Designing a minibinder against the heme-degrading monooxygenase HmoA

The binder covers a largely helical surface of HmoA, a heme-degrading monooxygenase from Actinomycetes, along with the loops beside it. Glutamates and arginines share this patch with nonpolar alanines, prolines and phenylalanines.

Target sequence: MALEIALIDVVAGQEEAFEAAYREARRQLTAAGALSIRMTRGIETPTRFVLLVEWDSVETHEAFRAGEGFPIWRGLIGPHFANAPHVEHFNDVEG

Starting minibinder, 91 residues: DEFPRKGEEEVLAALRVLARRLGVDEADLERKFRLMGAGYTENYLYRYAEARSPEEKRELRRAFREYYRALGREFARALRFVARKERRRNR

Co-folded model of the target and the binder:
Amino acid sequence: MALEIALIDVVAGQEEAFEAAYREARRQLTAAGALSIRMTRGIETPTRFVLLVEWDSVETHEAFRAGEGFPIWRGLIGPHFANAPHVEHFNDVEG
Amino acid sequence: DEFPRKGEEEVLAALRVLARRLGVDEADLERKFRLMGAGYTENYLYRYAEARSPEEKRELRRAFREYYRALGREFARALRFVARKERRRNR
């Protein structure tokens, strides 16, 4: 299992439109095999969001990026980005 | 440096070179690339036209270039993934 973290800064004033776009776009992640999806909005900085997606492997996420769902996903949420998102993957720390 | 879409075109040009080397369909690449960036670019162009200070315009240009540079890296990974997967299936 690999946890994807995406830090997303949204253009000020577009937060609610971003959230609506996410609600439409998230089915592309589930169709691609995402095991769980959480989108979170900053409390201290409401224009900042963190997306958390569990994948069975980094390769499954890369397959999503190479498929037809990714352009749809990014085409819906990307217009609201203030800058390039920061994306990394993490393993569980056991114990 | 007043061409507002320069970063987009530069990244696409580089991706086309990579696609040719890897044997990946360039028309499909361009279609996906344009689809993924169209809304962002439209939003950027609107904000750029509305900006009233040189500092605001510089920041928008910087963000635009960074957005497309990051998108280009994502696409390059996807192209290599596809090419690697195709080679494994044809062995």

The binder meets the target through its second and third helices. Helix 2 runs past target E68, P71 and G78 toward the loop residues V11 and Q14, while helix 3 reaches from target F81 across R74 to the stretch between E59 and A66. All structures and binding changes described here are computational predictions, with no measurement behind them. Each mutant is made from, and compared with, the best design so far, called the parent. Mutations are always in the binder.

1. Y40F, G72E and F81R together underperform the parent by a wide margin in silico. In the parent, binder Y40 lies against target G78 and F81, binder G72 has no lasting contact, and binder F81 covers target E59, E62, A63 and A66. The mutant cannot be placed reliably on the target, so its new contacts are unknown, and the loss cannot be assigned to any one mutation.

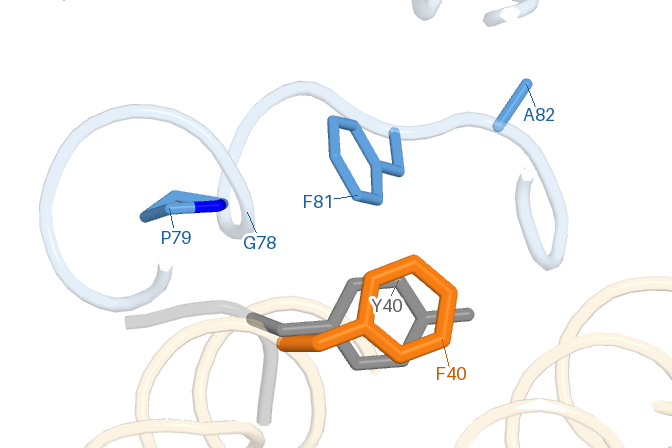
Y40F laid onto the parent's pose near target G78, P79, F81 and A82, with the old side chain gray, the new one orange and target residues blue. In every panel, a dashed line is a polar contact in that particular model; a bond that most other predictions lack is treated as absent in the text.

2. A63Y underperforms the parent in silico. The binder's alanine, on helix 3, only grazes target loop residue A82, and the tyrosine finds no stable partner on the target. The larger side chain thus adds bulk without adding interface, though the contacts do not show why it does harm.

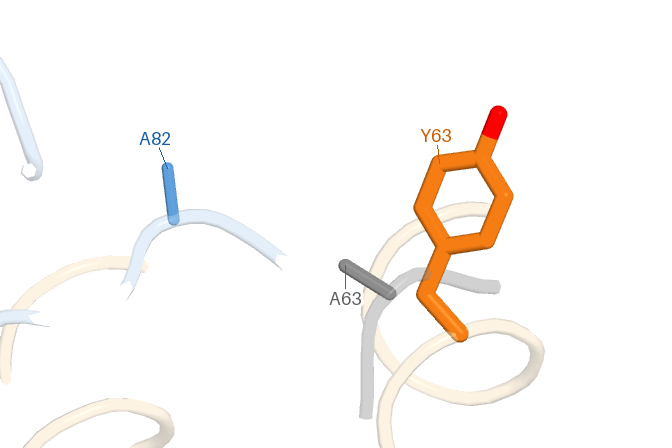
A63Y beside target A82.

3. With L35M, E74F and F81R, the design greatly underperforms in silico. The parent's L35 rests on target P71, its E74 forms a salt bridge with target R74, and its F81 lies along the target helix around A63. No dependable binding arrangement emerges for the mutant. Removing a charge pair or putting a charge in place of a packed ring could each be costly, but the effects are not separated here.

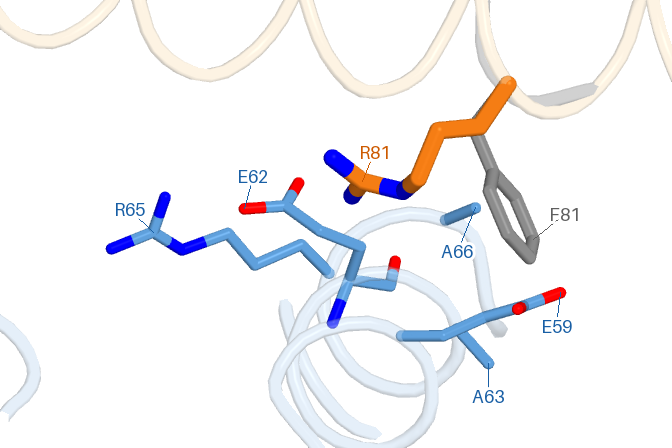
F81R laid onto the parent's pose, with target E59, E62, A63, R65 and A66.

4. Y40F alone runs about level with the parent in silico and is not kept. The tyrosine on helix 2 touches target G78 and F81, whereas the phenylalanine retains only target F81. The hydroxyl seems dispensable when the ring stays. This also suggests that the loss in mutant 1 involves its other mutations.

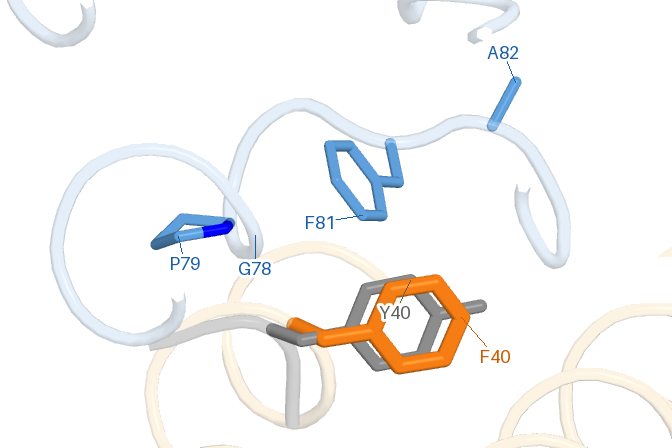
Y40F with target G78, P79, F81 and A82.

5. The combination of Y67P, R77K and F81R underperforms severely in silico. Before the change, binder Y67 sits against target F81, binder R77 makes a salt bridge with target E62, and binder F81 packs nearby. Afterward the binder's position is uncertain. Proline removes an aromatic contact and may distort helix 3. F81R is shared with mutants 1 and 3, which makes it suspect without proving it responsible.

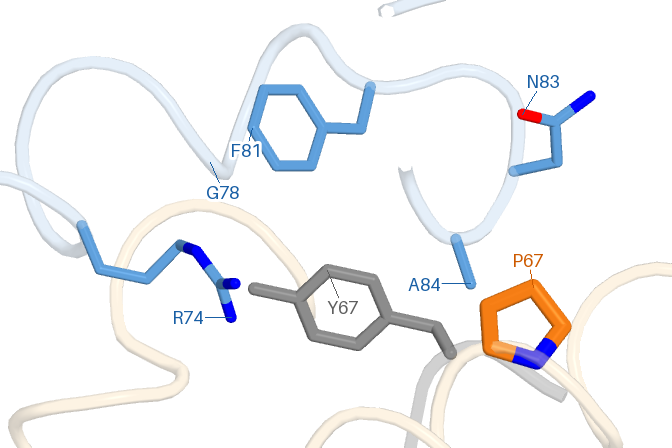
Y67P laid onto the parent's pose among target R74, G78, F81, N83 and A84.

6. K32L, R47L and A78F give a mutant that heavily underperforms the parent in silico. The parent's K32 pairs with target E68 and leans on P71, its R47 lies against target V11, and its A78 meets target A66. The mutant has no well-defined bound position. Leucine cannot replace the lysine's salt bridge, and phenylalanine may be too large where alanine fits between the helices, but neither explanation is tested alone.

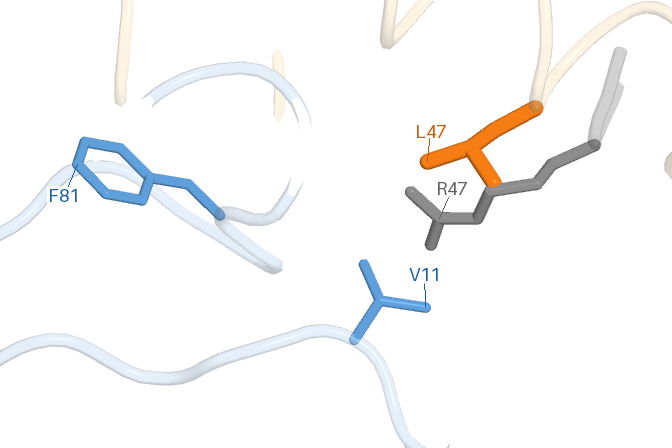
R47L laid onto the parent's pose beside target V11 and F81.

7. Y40R, A63Y and R77L, made together, also underperform by a large amount in silico. They remove the binder ring that covers target G78 and F81, enlarge the residue near target A82, and take away the charge paired with target E62. The modelled complex is too uncertain to yield new contacts. A63Y is unfavorable by itself in mutant 2, and what each of the others adds is unresolved.

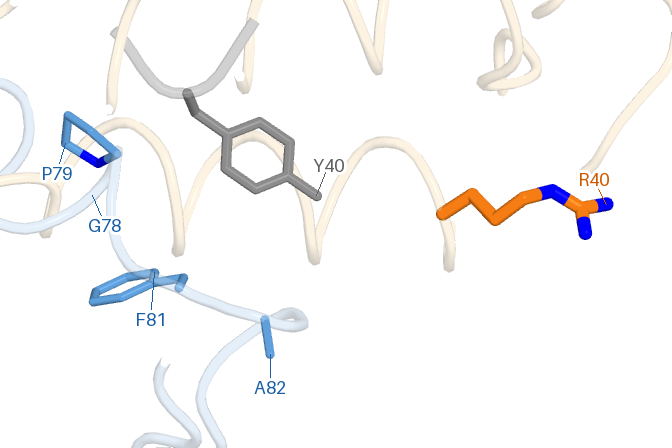
Y40R laid onto the parent's pose, with target G78, P79, F81 and A82.

8. L35M outperforms the parent in silico and is carried forward. At this helix 2 position, leucine and methionine both rest on target P71, so no new partner accounts for the gain. The longer, unbranched methionine may simply settle better against the proline ring. Its presence in mutant 3 shows how a useful mutation can be hidden by its companions.

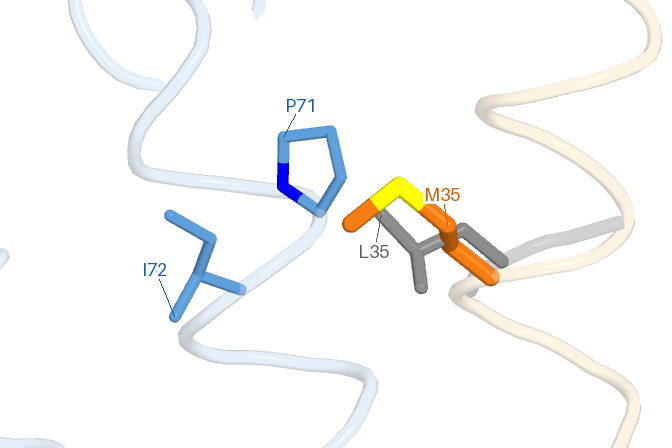
L35M next to target P71 and I72.

9. Adding A70S, E86K and R91Q yields a design that outperforms in silico, and all three pass into the new parent. Binder A70 brushes target A84, and the serine brushes both A84 and P85. Binder positions 86 and 91 have no persistent target contact before or after. Elsewhere, binder N43 comes to lie against target P79. A small shift in seating or the altered surface charge might help, but the credit belongs to the group.

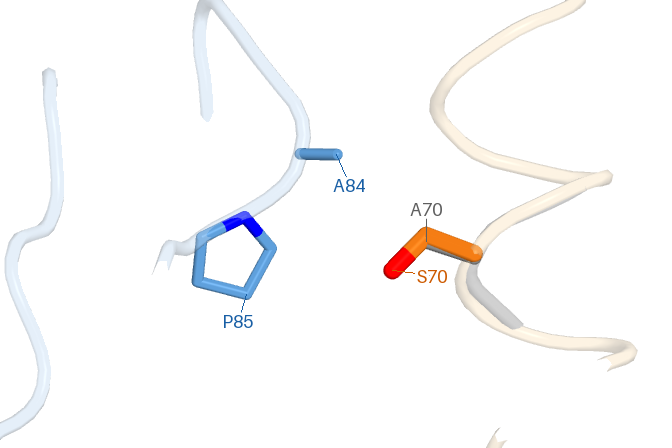
A70S near target A84 and P85.

10. E74K sharply underperforms the parent in silico. The glutamate on binder helix 3 forms a salt bridge with target R74, and with lysine there the binder has no reliable placement. The likely cause is that a positive side chain now faces a positive partner, turning attraction into repulsion near the middle of the interface.

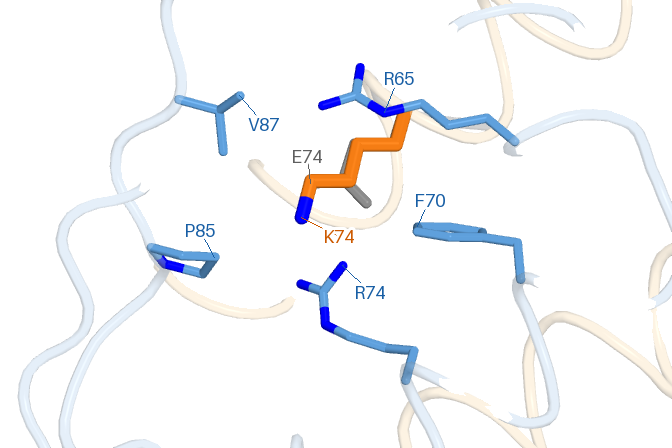
E74K laid onto the parent's pose among target R65, F70, R74, P85 and V87.

11. F81V roughly matches the parent in silico, so the phenylalanine stays. Valine keeps the contacts with target E59 and E62 but no longer reaches A63 and A66. Meanwhile, target R65 gains packing from binder E74 and A78 and a salt bridge with that glutamate, which may offset the loss. An aromatic ring does not appear essential at this end of helix 3.

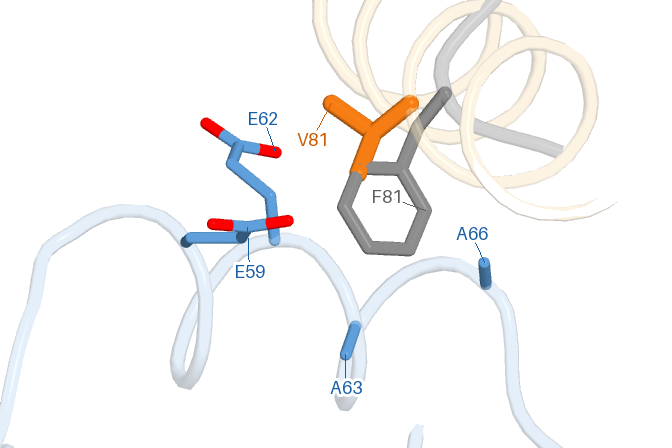
F81V with target E59, E62, A63 and A66.

12. K85L underperforms in silico. Neither the lysine nor the leucine, late in helix 3, holds a contact with the target. The differences lie elsewhere: binder R77 gains packing against target E62, while binder K32 loses a hydrogen bond to the backbone of target A66 and binder N43 leaves target P79. The mutation may act indirectly, by changing how the helices sit.

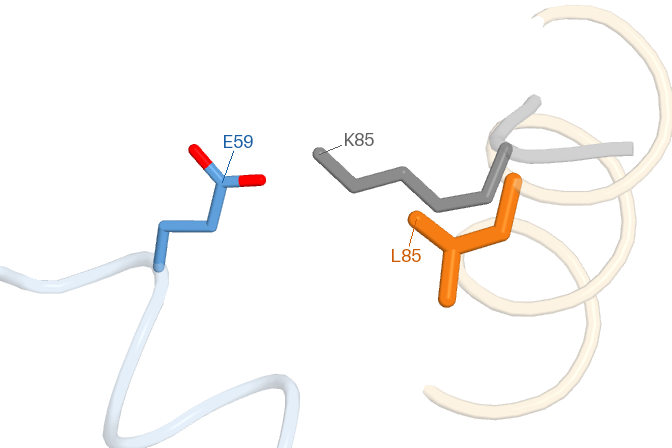
K85L and target E59.

13. The E74R mutant underperforms drastically in silico. The salt bridge from binder E74 to target R74 is again removed, and no trustworthy bound arrangement is found. Arginine offers more reach and more hydrogen bond donors than lysine, yet it too brings a large loss, which points to their shared positive charge as a problem.

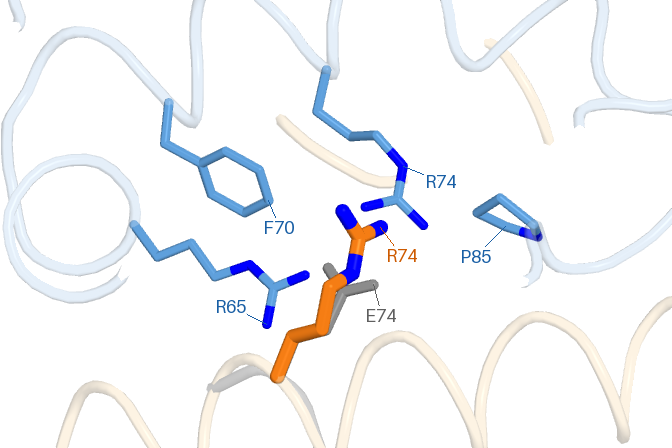
E74R laid onto the parent's pose, with target R65, F70, R74 and P85.

14. M36Q underperforms the parent by a long way in silico. Methionine on helix 2 nestles against target F70, P71 and R74, and glutamine touches the same residues. Since the partners are unchanged, the explanation probably lies in the chemistry. Glutamine is similar in length, but it puts a polar amide on a mostly nonpolar patch, where it would give up water without gaining hydrogen bonds in return.

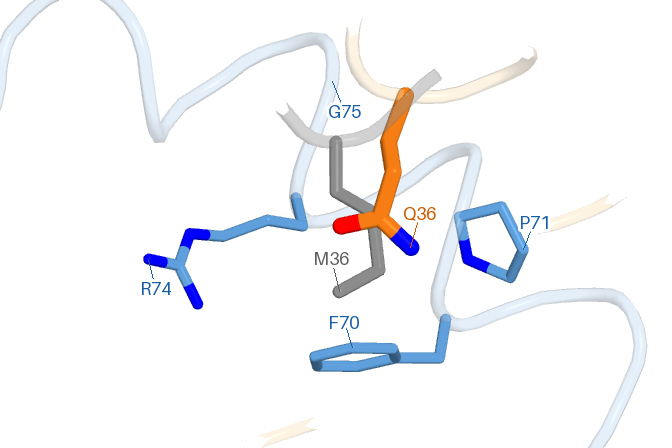
M36Q among target F70, P71, R74 and G75.

15. With F75L, the design outperforms in silico and becomes the parent. Neither side chain at this helix 3 position makes a sustained contact with the target. However, binder M35 now extends to target I72, and binder E74 gains packing against target F70. A plausible reading is that the smaller residue adjusts the binder's own packing and lets its interface side chains fit more closely.

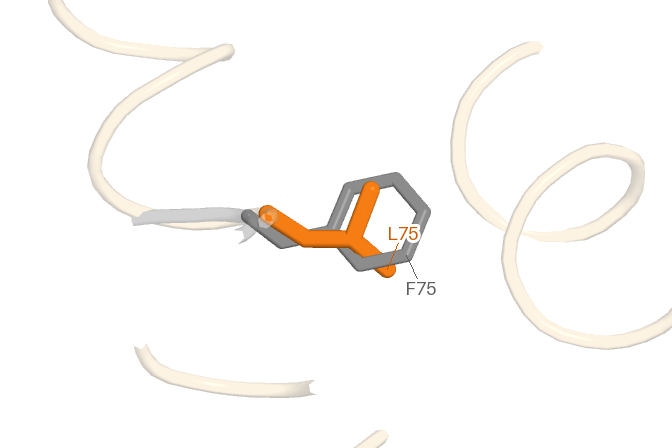
F75L, with no target residue near enough to be drawn.

16. E74F strongly underperforms the parent in silico. The binder's glutamate lies against target F70 while pairing with target R74, and the phenylalanine mutant cannot be positioned with confidence. A ring might seem a good neighbor for target F70, but it is bulky and lacks an oxygen to engage the arginine. Positive charge is evidently not the only way to spoil this position.

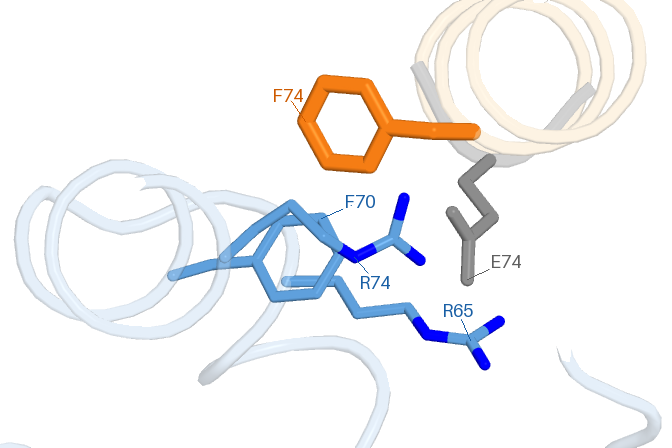
E74F laid onto the parent's pose beside target R65, F70 and R74.

17. R47K underperforms by a large margin in silico. Arginine on helix 2 lies against target V11, which lysine only skims. Binder N43 also loses its hydrogen bond to target Q14, and binder M35 and Y40 lose target I72 and G78, respectively. New contacts from binder Y40, Y67 and R77 to target P79, G78 and R65, in that order, apparently do not compensate. With the charge conserved, arginine's length and flat guanidinium group are probably what matter.

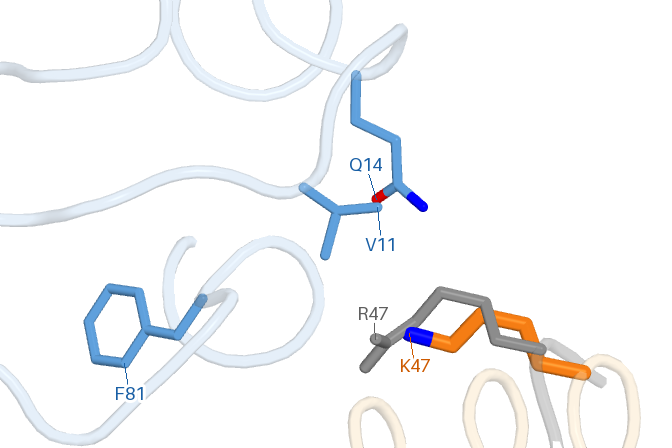
R47K with target V11, Q14 and F81.

18. E74Q performs on a par with the parent in silico and is not adopted. Glutamine keeps the packing against target F70 and replaces the salt bridge to target R74 with a hydrogen bond, while binder Y67 gains contact with that arginine. Taken with the lysine, arginine and phenylalanine mutants, this suggests that the position needs a glutamate-sized hydrogen bond acceptor, with the negative charge optional.

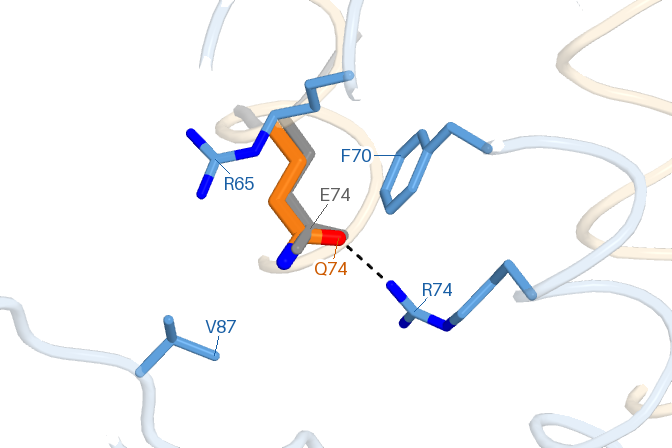
E74Q among target R65, F70, R74 and V87.

19. M35I leaves performance in silico about unchanged, and methionine is retained. The parent's M35 touches target P71 and I72, whereas isoleucine reaches only P71. The contact with target I72 therefore seems to count for little by itself. Because isoleucine is branched too, branching alone cannot explain methionine's earlier advantage over leucine.

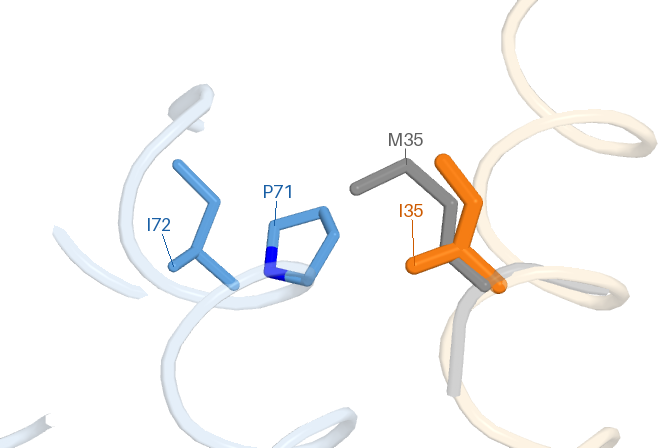
M35I next to target P71 and I72.

The best design overall is mutant 15, which carries L35M, A70S, F75L, E86K and R91Q. It far outperforms the starting design in silico, and its interface is predicted with confidence.

Final sequence: DEFPRKGEEEVLAALRVLARRLGVDEADLERKFRMMGAGYTENYLYRYAEARSPEEKRELRRAFREYYRSLGRELARALRFVARKKRRRNQ

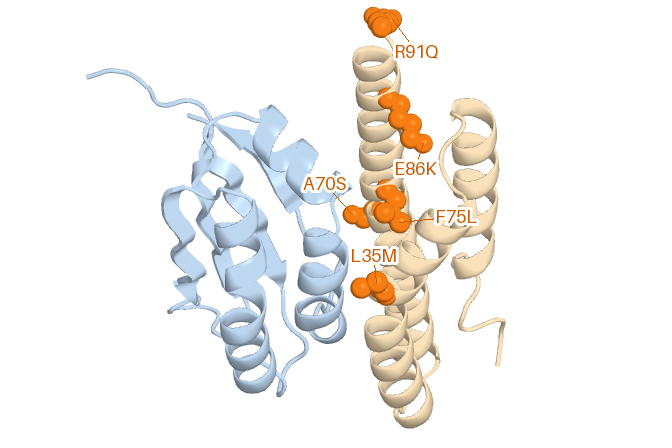
The whole final complex, with the target pale blue, the binder pale orange and the side chains that differ from the start as orange spheres.

The predictions favor a binder centered on target F70, P71 and R74. On helix 2, that means nonpolar side chains at positions 35 and 36: methionine or isoleucine at 35, and methionine rather than glutamine at 36. On helix 3, position 74 does best with glutamate or glutamine to engage target R74. Toward the target's loops, they favor arginine at binder position 47 against target V11 and accept either tyrosine or phenylalanine at 40. Binder position 81 can be phenylalanine or valine. The final model also keeps salt bridges from binder R31 and K32 to target E68, a hydrogen bond from binder N43 to target Q14, and binder Y67 against target F81, though none of these positions is tested alone.

Away from the main contacts, predicted binding is better with leucine at binder position 75, with lysine kept at 85, and with S70, K86 and Q91 as a set. The predictions argue against a positive charge or phenylalanine at 74, a polar amide at 36, lysine at 47 and tyrosine at 63. Arginine at 81 and proline within helix 3 also call for caution, although that evidence comes only from combined mutations.